Designing a minibinder for a class I SAM-dependent methyltransferase

A tyrosine sits in a loop of the target, a class I SAM-dependent methyltransferase from Gammaproteobacteria, where both helices of a 64-residue minibinder meet it. An arginine and an asparagine lie just before it in the chain, and other loops add prolines and isoleucines to the site. Every structure and binding outcome here comes from computation, with nothing measured.

Target sequence: MTTPHQAVARIIDTTQPQTLLVCGVLAEEAGRHWQLHNKHSHLTTLTETSLKDAFPLPEIQDLALVTDVLEHLPRAQGEILLGQLRNYGTHQIAVVVKPDHGWSFTDFIALGFRRQAELESDGEPSTLYTYNIDTYNHKRAWNNPDNWANPEMWGKAWW

Starting binder: NKKEKLRRLKRHLKFMRRKMRPLKAIIKEADGEEKKYAEKQLKDFQNSYNDVMQKAIEAIKELQ

This is the structural model for those sequences.
Amino acid sequence: MTTPHQAVARIIDTTQPQTLLVCGVLAEEAGRHWQLHNKHSHLTTLTETSLKDAFPLPEIQDLALVTDVLEHLPRAQGEILLGQLRNYGTHQIAVVVKPDHGWSFTDFIALGFRRQAELESDGEPSTLYTYNIDTYNHKRAWNNPDNWANPEMWGKAWW
Amino acid sequence: NKKEKLRRLKRHLKFMRRKMRPLKAIIKEADGEEKKYAEKQLKDFQNSYNDVMQKAIEAIKELQ
């Protein structure tokens, strides 16, 4: 069973982000580690106190990681966070959320996210949701990604 | 500064237009729940786009 830490590290390694936004404890740790080893990357940290003034973001993000946040934000604030990340300059988003967070699978699907994996650390389950419009059966490159995308890459990219 | 704020807003408008394009394609080709969710996402995107556009207009006025 993949741990949240392993999943986040794998997503970062696959994405190779030049701009990375992190929100939440695990995301912040992973982002600091990435930047230490990739000094030209730009790390943006979004905290609960900075949420209401953060958008639109100062620059377009290759990847946003959200962990350890939705579980204690008011529901409306969590919806605003994910919607604004999606709308205001984030290309790809990965969310790790624990059970009993008040969010259903359908809530994530309605926002355009996909359930990518079930995770576990020390007997504590969590779920990985991702947003990437390029893998949402779209015409961005005027190609259907299901027809030319390698299925093995889907599992490794977690998009 | 005021010029940098406007540049940032313009970059976001360009990015948002690009992201809405795949949603429009999905709406044209899909049906059922996939189409319904894409339509809701596109409407939300359009509202956000209009908000950023209004901010850009205000930023232009501030440069005058």
């Amino acid at each position: 069973m993949t741990t949240p830490h392993q999943a986040v590290a794998r997503i970062i390694d696959t994405t190779q982000p030049q701009t990375l936004l992190v929100c939440g404890v695990l995301a912040e740790e992973a982002g600091r580690h990435w930047q230490l080893h990739n000094k030209h990357s730009h790390l943006t940290t979004l905290t609960e106190t900075s949420l209401k003034d953060a958008f639109p973001l100062p620059e377009i993000q290759d990847l946003a990681l959200v962990t350890d946040v939705l579980e204690h934000l008011p529901r409306a604030q969590g919806e605003i966070l994910l919607g604004q990340l999606r709308n205001y300059g984030t290309h790809q988003i990965a969310v790790v959320v624990k059970p009993d967070h008040g969010w259903s699978f359908t809530d994530f699907i309605a926002l355009g996210f996909r359930r990518q994996a079930e995770l576990e650390s020390d007997g504590e389950p969590s779920t990985l949701y991702t947003y990437n419009i390029d893998t949402y059966n779209h015409k961005r490159a005027w190609n259907n990604p299901d027809n030319w995308a390698n299925p093995e890459m889907w599992g490794k990219a977690w998009w | 500064n005021k010029k940098e704020k406007l540049r940032r807003l313009k970059r976001h408008l360009k990015f948002m237009r690009r992201k809405m394009r795949p949603l429009k394609a999905i709406i044209k080709e899909a049906d059922g729940e996939e189409k319904k969710y894409a339509e809701k996402q596109l409407k939300d995107f359009q509202n956000s786009y209009n908000d950023v556009m209004q901010k850009a207009i205000e930023a232009i006025k501030e440069l005058q």

Each design makes its swaps in the current lead, the best binder so far, beginning with the starting sequence. Swap positions always refer to the binder.

1. What follows from P to I at position 22, in helix 1, and Q to L at position 41, in helix 2? Result: Predicted binding is much stronger, and this design becomes the current lead. Binder I22 keeps the proline's contact with target I133 and adds D134, while position 41 moves from target L111 to R86. Binder K19 gains a hydrogen bond to target H91. Removing proline may regularize the helix, and leucine may suit the arginine's hydrocarbon stem, but neither swap can be credited alone.

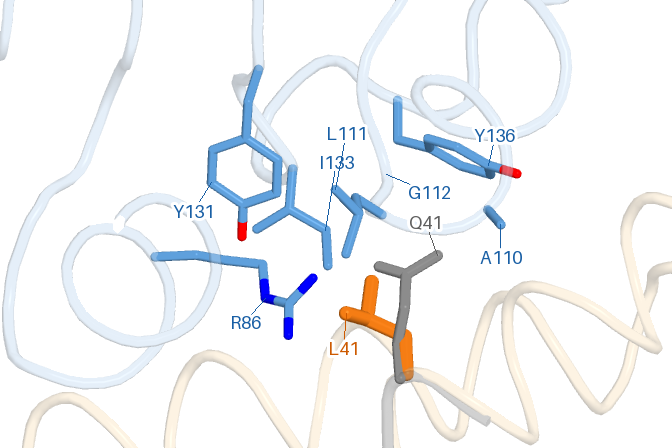
Q to L at position 41, with the old side chain gray, the new one orange, and target residues including R86 and L111 blue. Throughout, dashed lines are the polar contacts of just the one model drawn; the text follows the consensus of the predictions, so the two can differ.

2. How does the binder fare with L to Y at position 23 and K to M at position 55? Result: The pair is predicted to destabilize the complex. The tyrosine keeps target I133 and hydrogen-bonds to Y131, and the methionine settles against target P56. However, the binder shifts, and its K19 trades target H91 and D134 for backbone hydrogen bonds, which may cost more than the new contacts return.

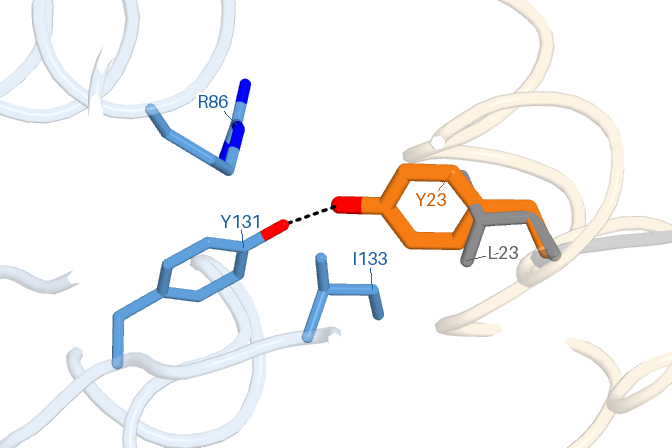
L to Y at position 23, beside target R86, Y131 and I133.

3. What happens with R to M at position 8 and D to S at position 44? Result: Predicted binding is much weaker. In the current lead, R8 lies against target P58, and D44 forms a salt bridge with target R86 and hydrogen-bonds to N87. The new design cannot be placed reliably, so contacts do not reveal the cause.

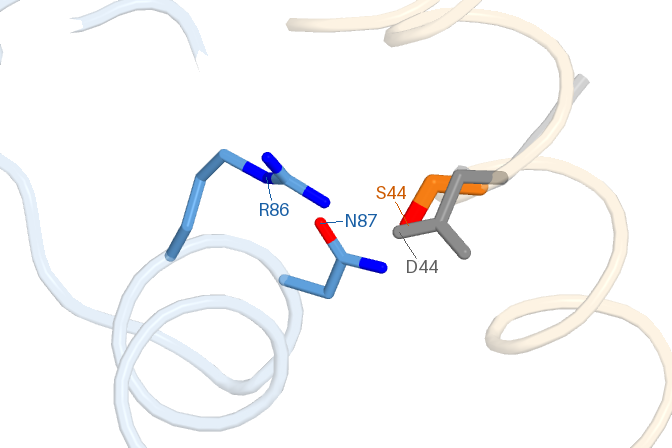
D to S at position 44, laid onto the earlier pose near target R86 and N87.

4. What comes of F to I at position 15 with I to S at position 22? Result: These swaps are predicted to destabilize the complex greatly, leaving no dependable binding geometry. Binder F15 had spanned target I60, G89, T90 and H91, and binder I22 had covered target I133 and D134. Both replacements are smaller, so helix 1 plausibly loses nonpolar coverage.

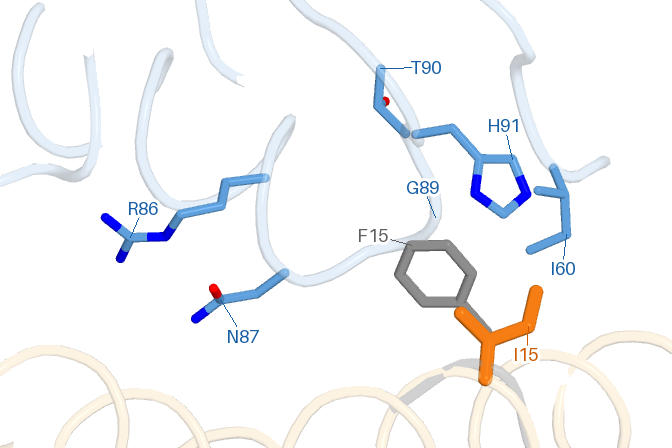
F to I at position 15, overlaid on the earlier pose with target I60, G89, T90 and H91.

5. How do R to Q at position 18 and L to Q at position 23 affect binding? Result: It is predicted to be weaker. Binder R18 loses its salt bridge to target D134, and binder L23 its contact with target I133. Neutral, polar glutamine reproduces neither the charge nor the oily surface, and finds no steady partner at either position. Binder K19 also lets go of target H91 and D134.

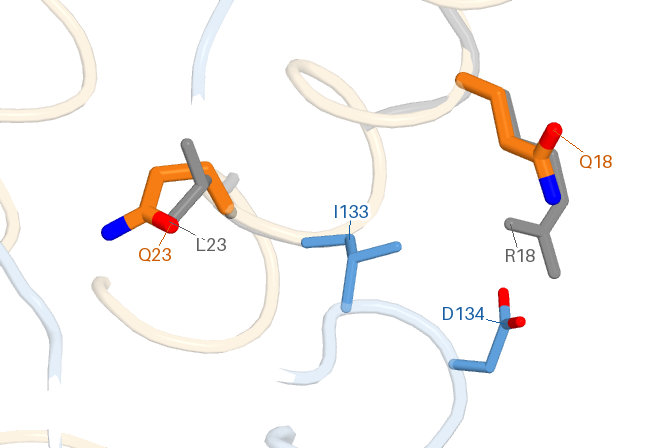
R to Q at position 18 and L to Q at position 23, with target I133 and D134.

6. What about F to L at position 15 and K to T at position 19? Result: Much weaker binding is predicted, with the binder's placement uncertain. Leucine lacks the flat ring that lay across target I60 and G89 through H91. Threonine is short and uncharged, and probably cannot replace lysine's links to target H91 and D134. Either loss could dominate.

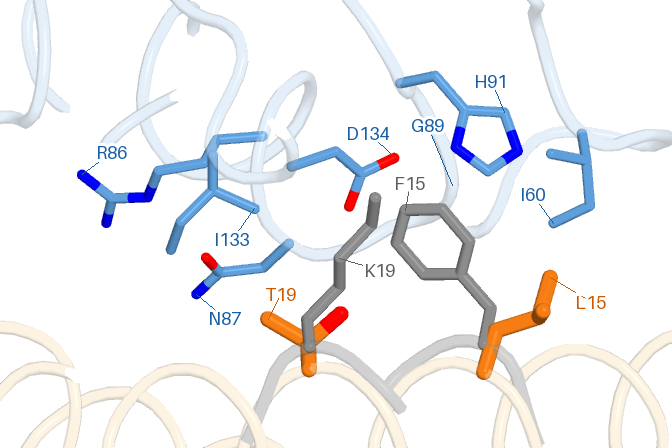
F to L at position 15 and K to T at position 19, laid onto the earlier pose near target I60, H91 and D134.

7. What do Y to F at position 37 and S to Y at position 48 do in helix 2? Result: They are predicted to destabilize the complex severely, and no trustworthy pose emerges. Binder Y37, which rested on target I109 and A110, loses only a hydroxyl. Binder S48 sat against target N87 and Y88, hydrogen-bonding to the former, so a bulky ring may crowd that spot, though this swap is not tested alone.

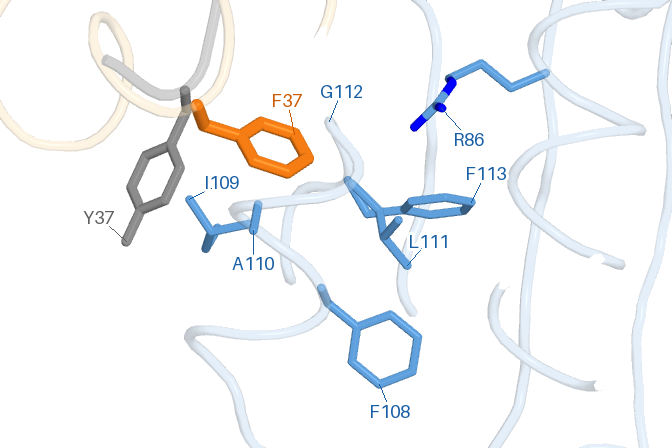
Y to F at position 37, superimposed on the earlier pose by target I109 and A110.

8. Where do K to E at position 3 and K to M at position 55 leave the design? Result: Predicted binding is stronger, and both swaps pass into the current lead. Neither new side chain holds a steady target contact, and the old K55 only grazed target P56. Contacts do not explain the gain, although the binder's reduced positive charge could contribute.

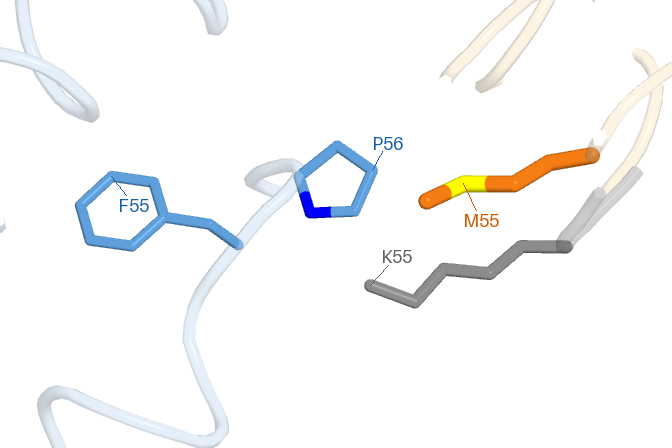
K to M at position 55, near target F55 and P56.

9. What is the effect of F to H at position 45 and V to M at position 52? Result: The swaps are predicted to destabilize the complex. Histidine retains target R86 and N87 and adds a hydrogen bond to N87, while methionine keeps target Y88 and reaches P56. Helix 1 seems to pay for this: binder R11 and K19 lose hydrogen bonds to target P58 and H91, respectively, and binder H12 no longer nestles against target Y88.

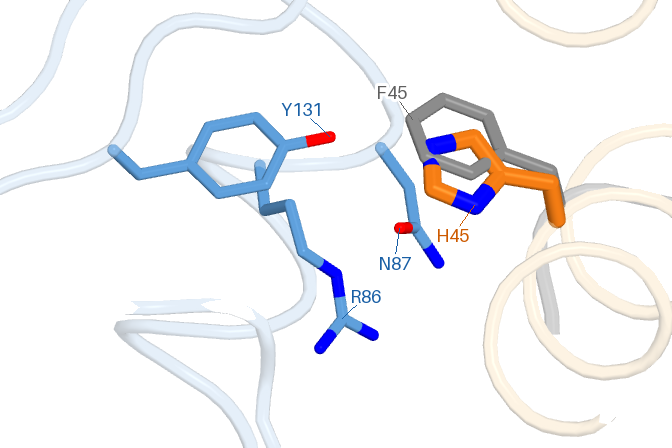
F to H at position 45, with target R86, N87 and Y131.

10. How does L to I at position 23 combine with F to Q at position 45? Result: Predicted binding is far weaker. Isoleucine still meets target I133, but glutamine gives up the ring's contact with target R86 while hydrogen-bonding to the N87 backbone. The pose moves, and binder K19 and I22 both lose target D134. The aromatic ring may have helped hold the helices in place.

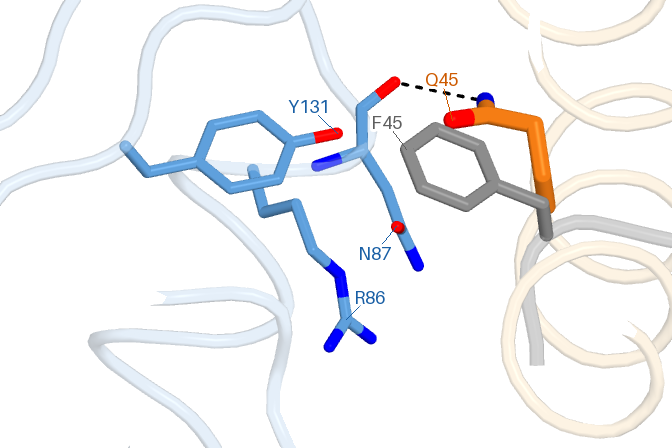
F to Q at position 45, beside target R86, N87 and Y131.

11. What follows from H to Y at position 12 and D to R at position 44? Result: The complex is predicted to be much less stable, with no clear docking arrangement. Binder H12 fitted among target P56, L57, I60 and Y88 and made backbone hydrogen bonds that a longer tyrosine may miss. Arginine at position 44 would put a positive charge beside target R86, so repulsion is another possible cause.

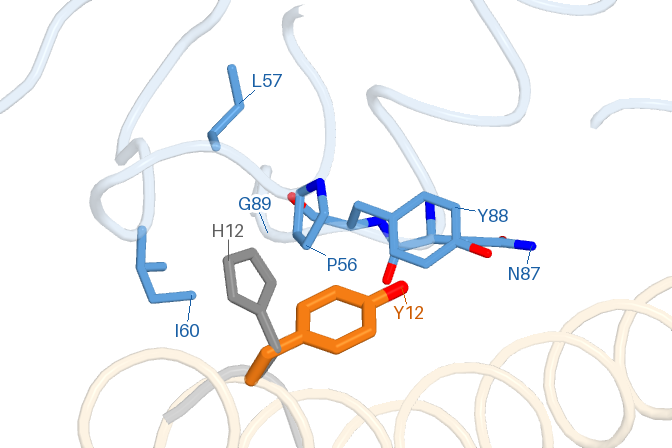
H to Y at position 12, laid onto the earlier pose among target P56, L57, I60 and Y88.

12. What changes with I to Y at position 26 and L to I at position 41? Result: Weaker binding is predicted. Tyrosine keeps target Y136 and adds H138, and isoleucine touches target L111 as well as R86. Yet the binder shifts, and its R11 and K19 lose their hydrogen bonds to target P58 and H91. Local gains apparently come at the expense of the wider fit.

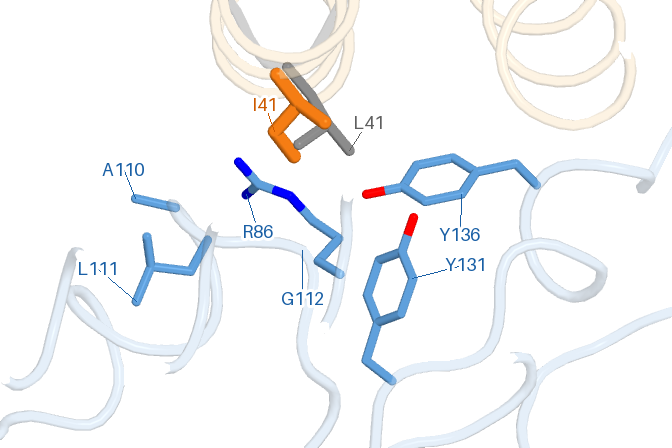
L to I at position 41, near target R86, L111 and G112.

13. How does the design respond to F to Q at position 15 and F to N at position 45? Result: Predicted binding is much weaker, and the pose is unresolved. One ring covered target I60 and G89 through H91, the other target R86 and N87. Small polar amides probably cover these surfaces poorly and cost more to remove from water.

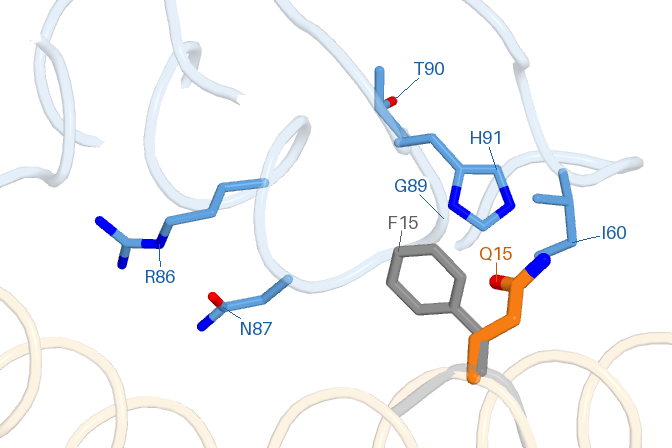
F to Q at position 15, overlaid on the earlier pose near target I60, G89 and H91.

14. What comes of D to L at position 44 with V to M at position 52? Result: This pair is predicted to destabilize the complex strongly, and the binder has no reliable placement. Leucine removes the salt bridge to target R86 and offers no side-chain hydrogen bond in exchange, which may suit this polar spot badly. Lengthening the valine that touched target Y88 could also contribute.

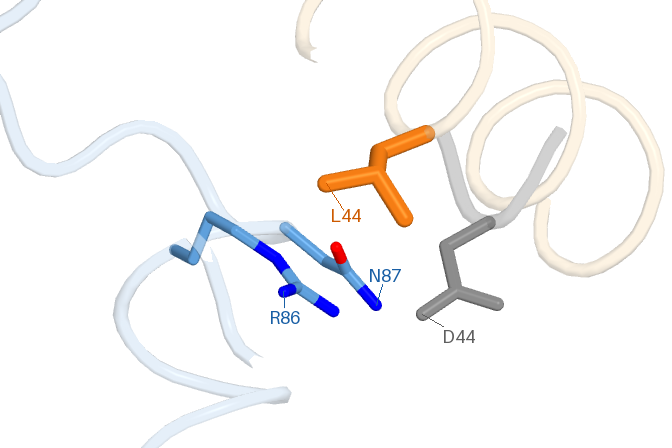
D to L at position 44, with target R86 and N87.

15. What do R to M at position 8 and D to S at position 44 do to the current lead? Result: They are predicted to stabilize the complex, and both are carried forward. Methionine lies against target P56 as well as P58, a sensible match for nonpolar proline rings. Serine replaces the salt bridge with hydrogen bonds to target R86 and N87. The same swaps fared very badly in design 3, before positions 3 and 55 changed, so their effect appears to depend on the rest of the sequence in a way the contacts do not explain.

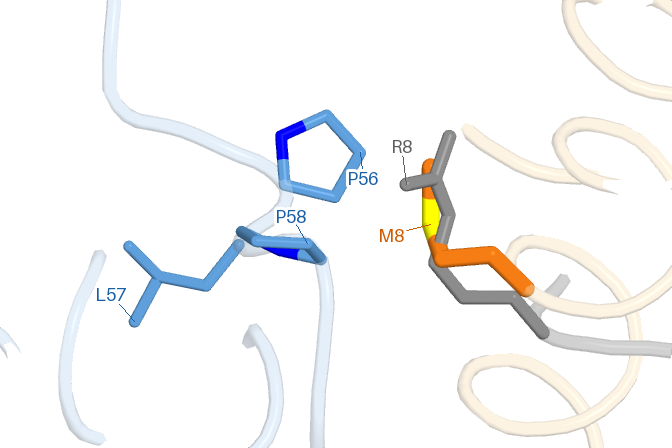
R to M at position 8, beside target P56, L57 and P58.

16. What about E to D at position 34 and F to Y at position 45? Result: Predicted binding is far weaker, with no convincing pose. Binder E34 hydrogen-bonded to target Y136 and touched W158, and aspartate, one carbon shorter, may not reach. The hydroxyl added at position 45 may lack room near target R86 and N87. Chemically conservative swaps are not necessarily mild.

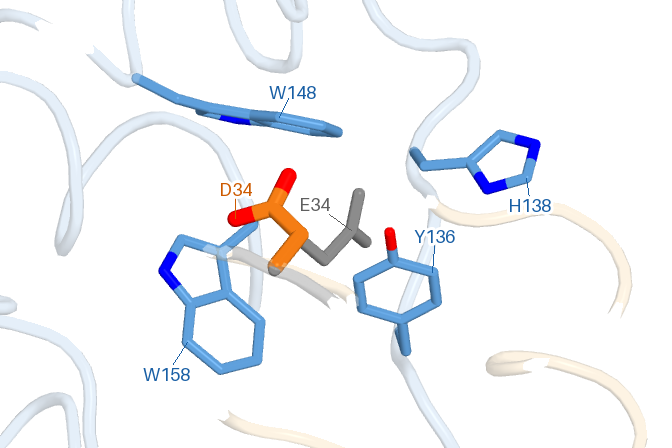
E to D at position 34, laid onto the earlier pose by target Y136, H138 and W158.

17. How do M to Y at position 16 and E to W at position 33 fare? Result: They are predicted to destabilize the complex substantially. Binder M16 leaned on target Y88, whereas binder E33 had no steady target partner. A rigid ring may fit poorly where flexible methionine sat, but the modelled arrangement is too uncertain to confirm this.

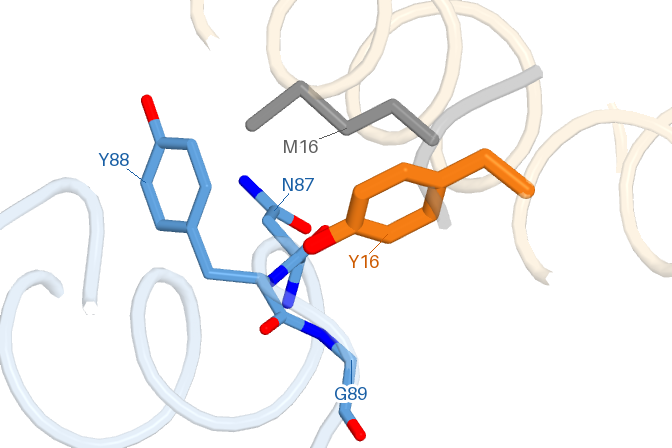
M to Y at position 16, near target N87, Y88 and G89.

18. What happens with F to I at position 15 and L to W at position 41? Result: Much weaker binding is predicted. Isoleucine keeps target I60 and H91 but loses G89 and T90. Tryptophan trades target L111 for Y131 and I133, while binder R11 and K19 lose their hydrogen bonds to target P58 and H91. One site may be underfilled and the other overfilled.

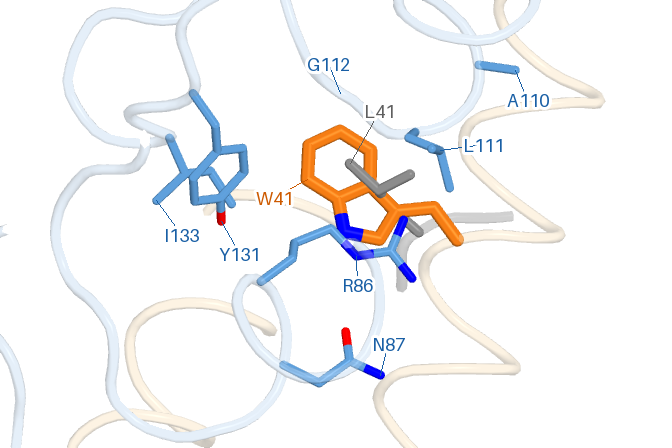
L to W at position 41, among target R86, L111, G112, Y131 and I133.

19. What is the effect of H to V at position 12 and K to R at position 19? Result: The design's predicted binding is far weaker. Arginine preserves lysine's contacts with target H91, I133 and D134. Valine keeps only target Y88, losing P56, I60 and the hydrogen bond to the L57 backbone, and binder M8 and R11 come away from target P58. This points toward position 12, although the two swaps are not separated.

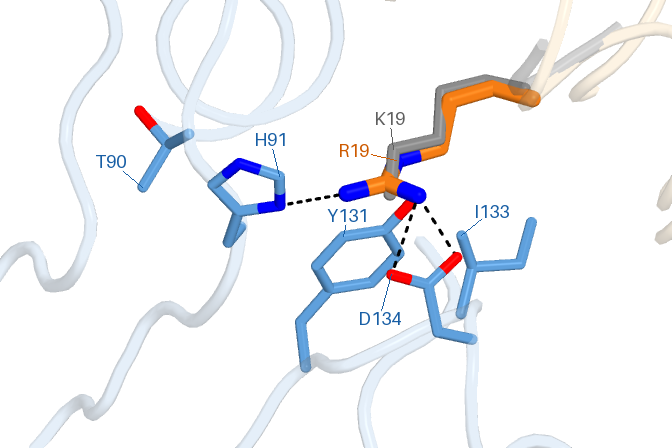
K to R at position 19, with target H91, I133 and D134.

The best binder overall is design 15, which also carries the swaps from designs 1 and 8. Its interface is confidently modelled, and its predicted binding is much stronger than the starting binder's.

Final binder: NKEEKLRMLKRHLKFMRRKMRILKAIIKEADGEEKKYAEKLLKSFQNSYNDVMQMAIEAIKELQ

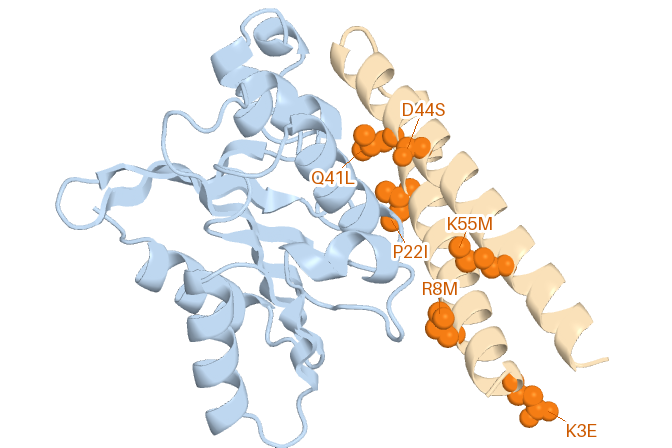
The final complex, with the target pale blue, the binder pale orange, and side chains that differ from the start as orange spheres.

On binder helix 1, the predictions favor a histidine at position 12 that reaches the target's L57 backbone, and a phenylalanine at 15 across target I60 and G89 through H91. They favor positive side chains at 18 and 19 facing target D134, with position 19 also hydrogen-bonding to target H91, and aliphatic residues at 22 and 23 over target I133. Methionine at 8 can suit the target's prolines, depending on the surrounding sequence.

On helix 2, they favor leucine at 41 and phenylalanine at 45 against target R86, small hydrogen-bonding residues at 44 and 48 beside target N87, and glutamate at 34 reaching target Y136. Because the swaps came in pairs, these preferences are inferences. The predictions argue against replacing either phenylalanine, putting bulky side chains at 16, 44 or 48, and adding local contacts that pull helix 1 from its hydrogen bonds and salt bridges.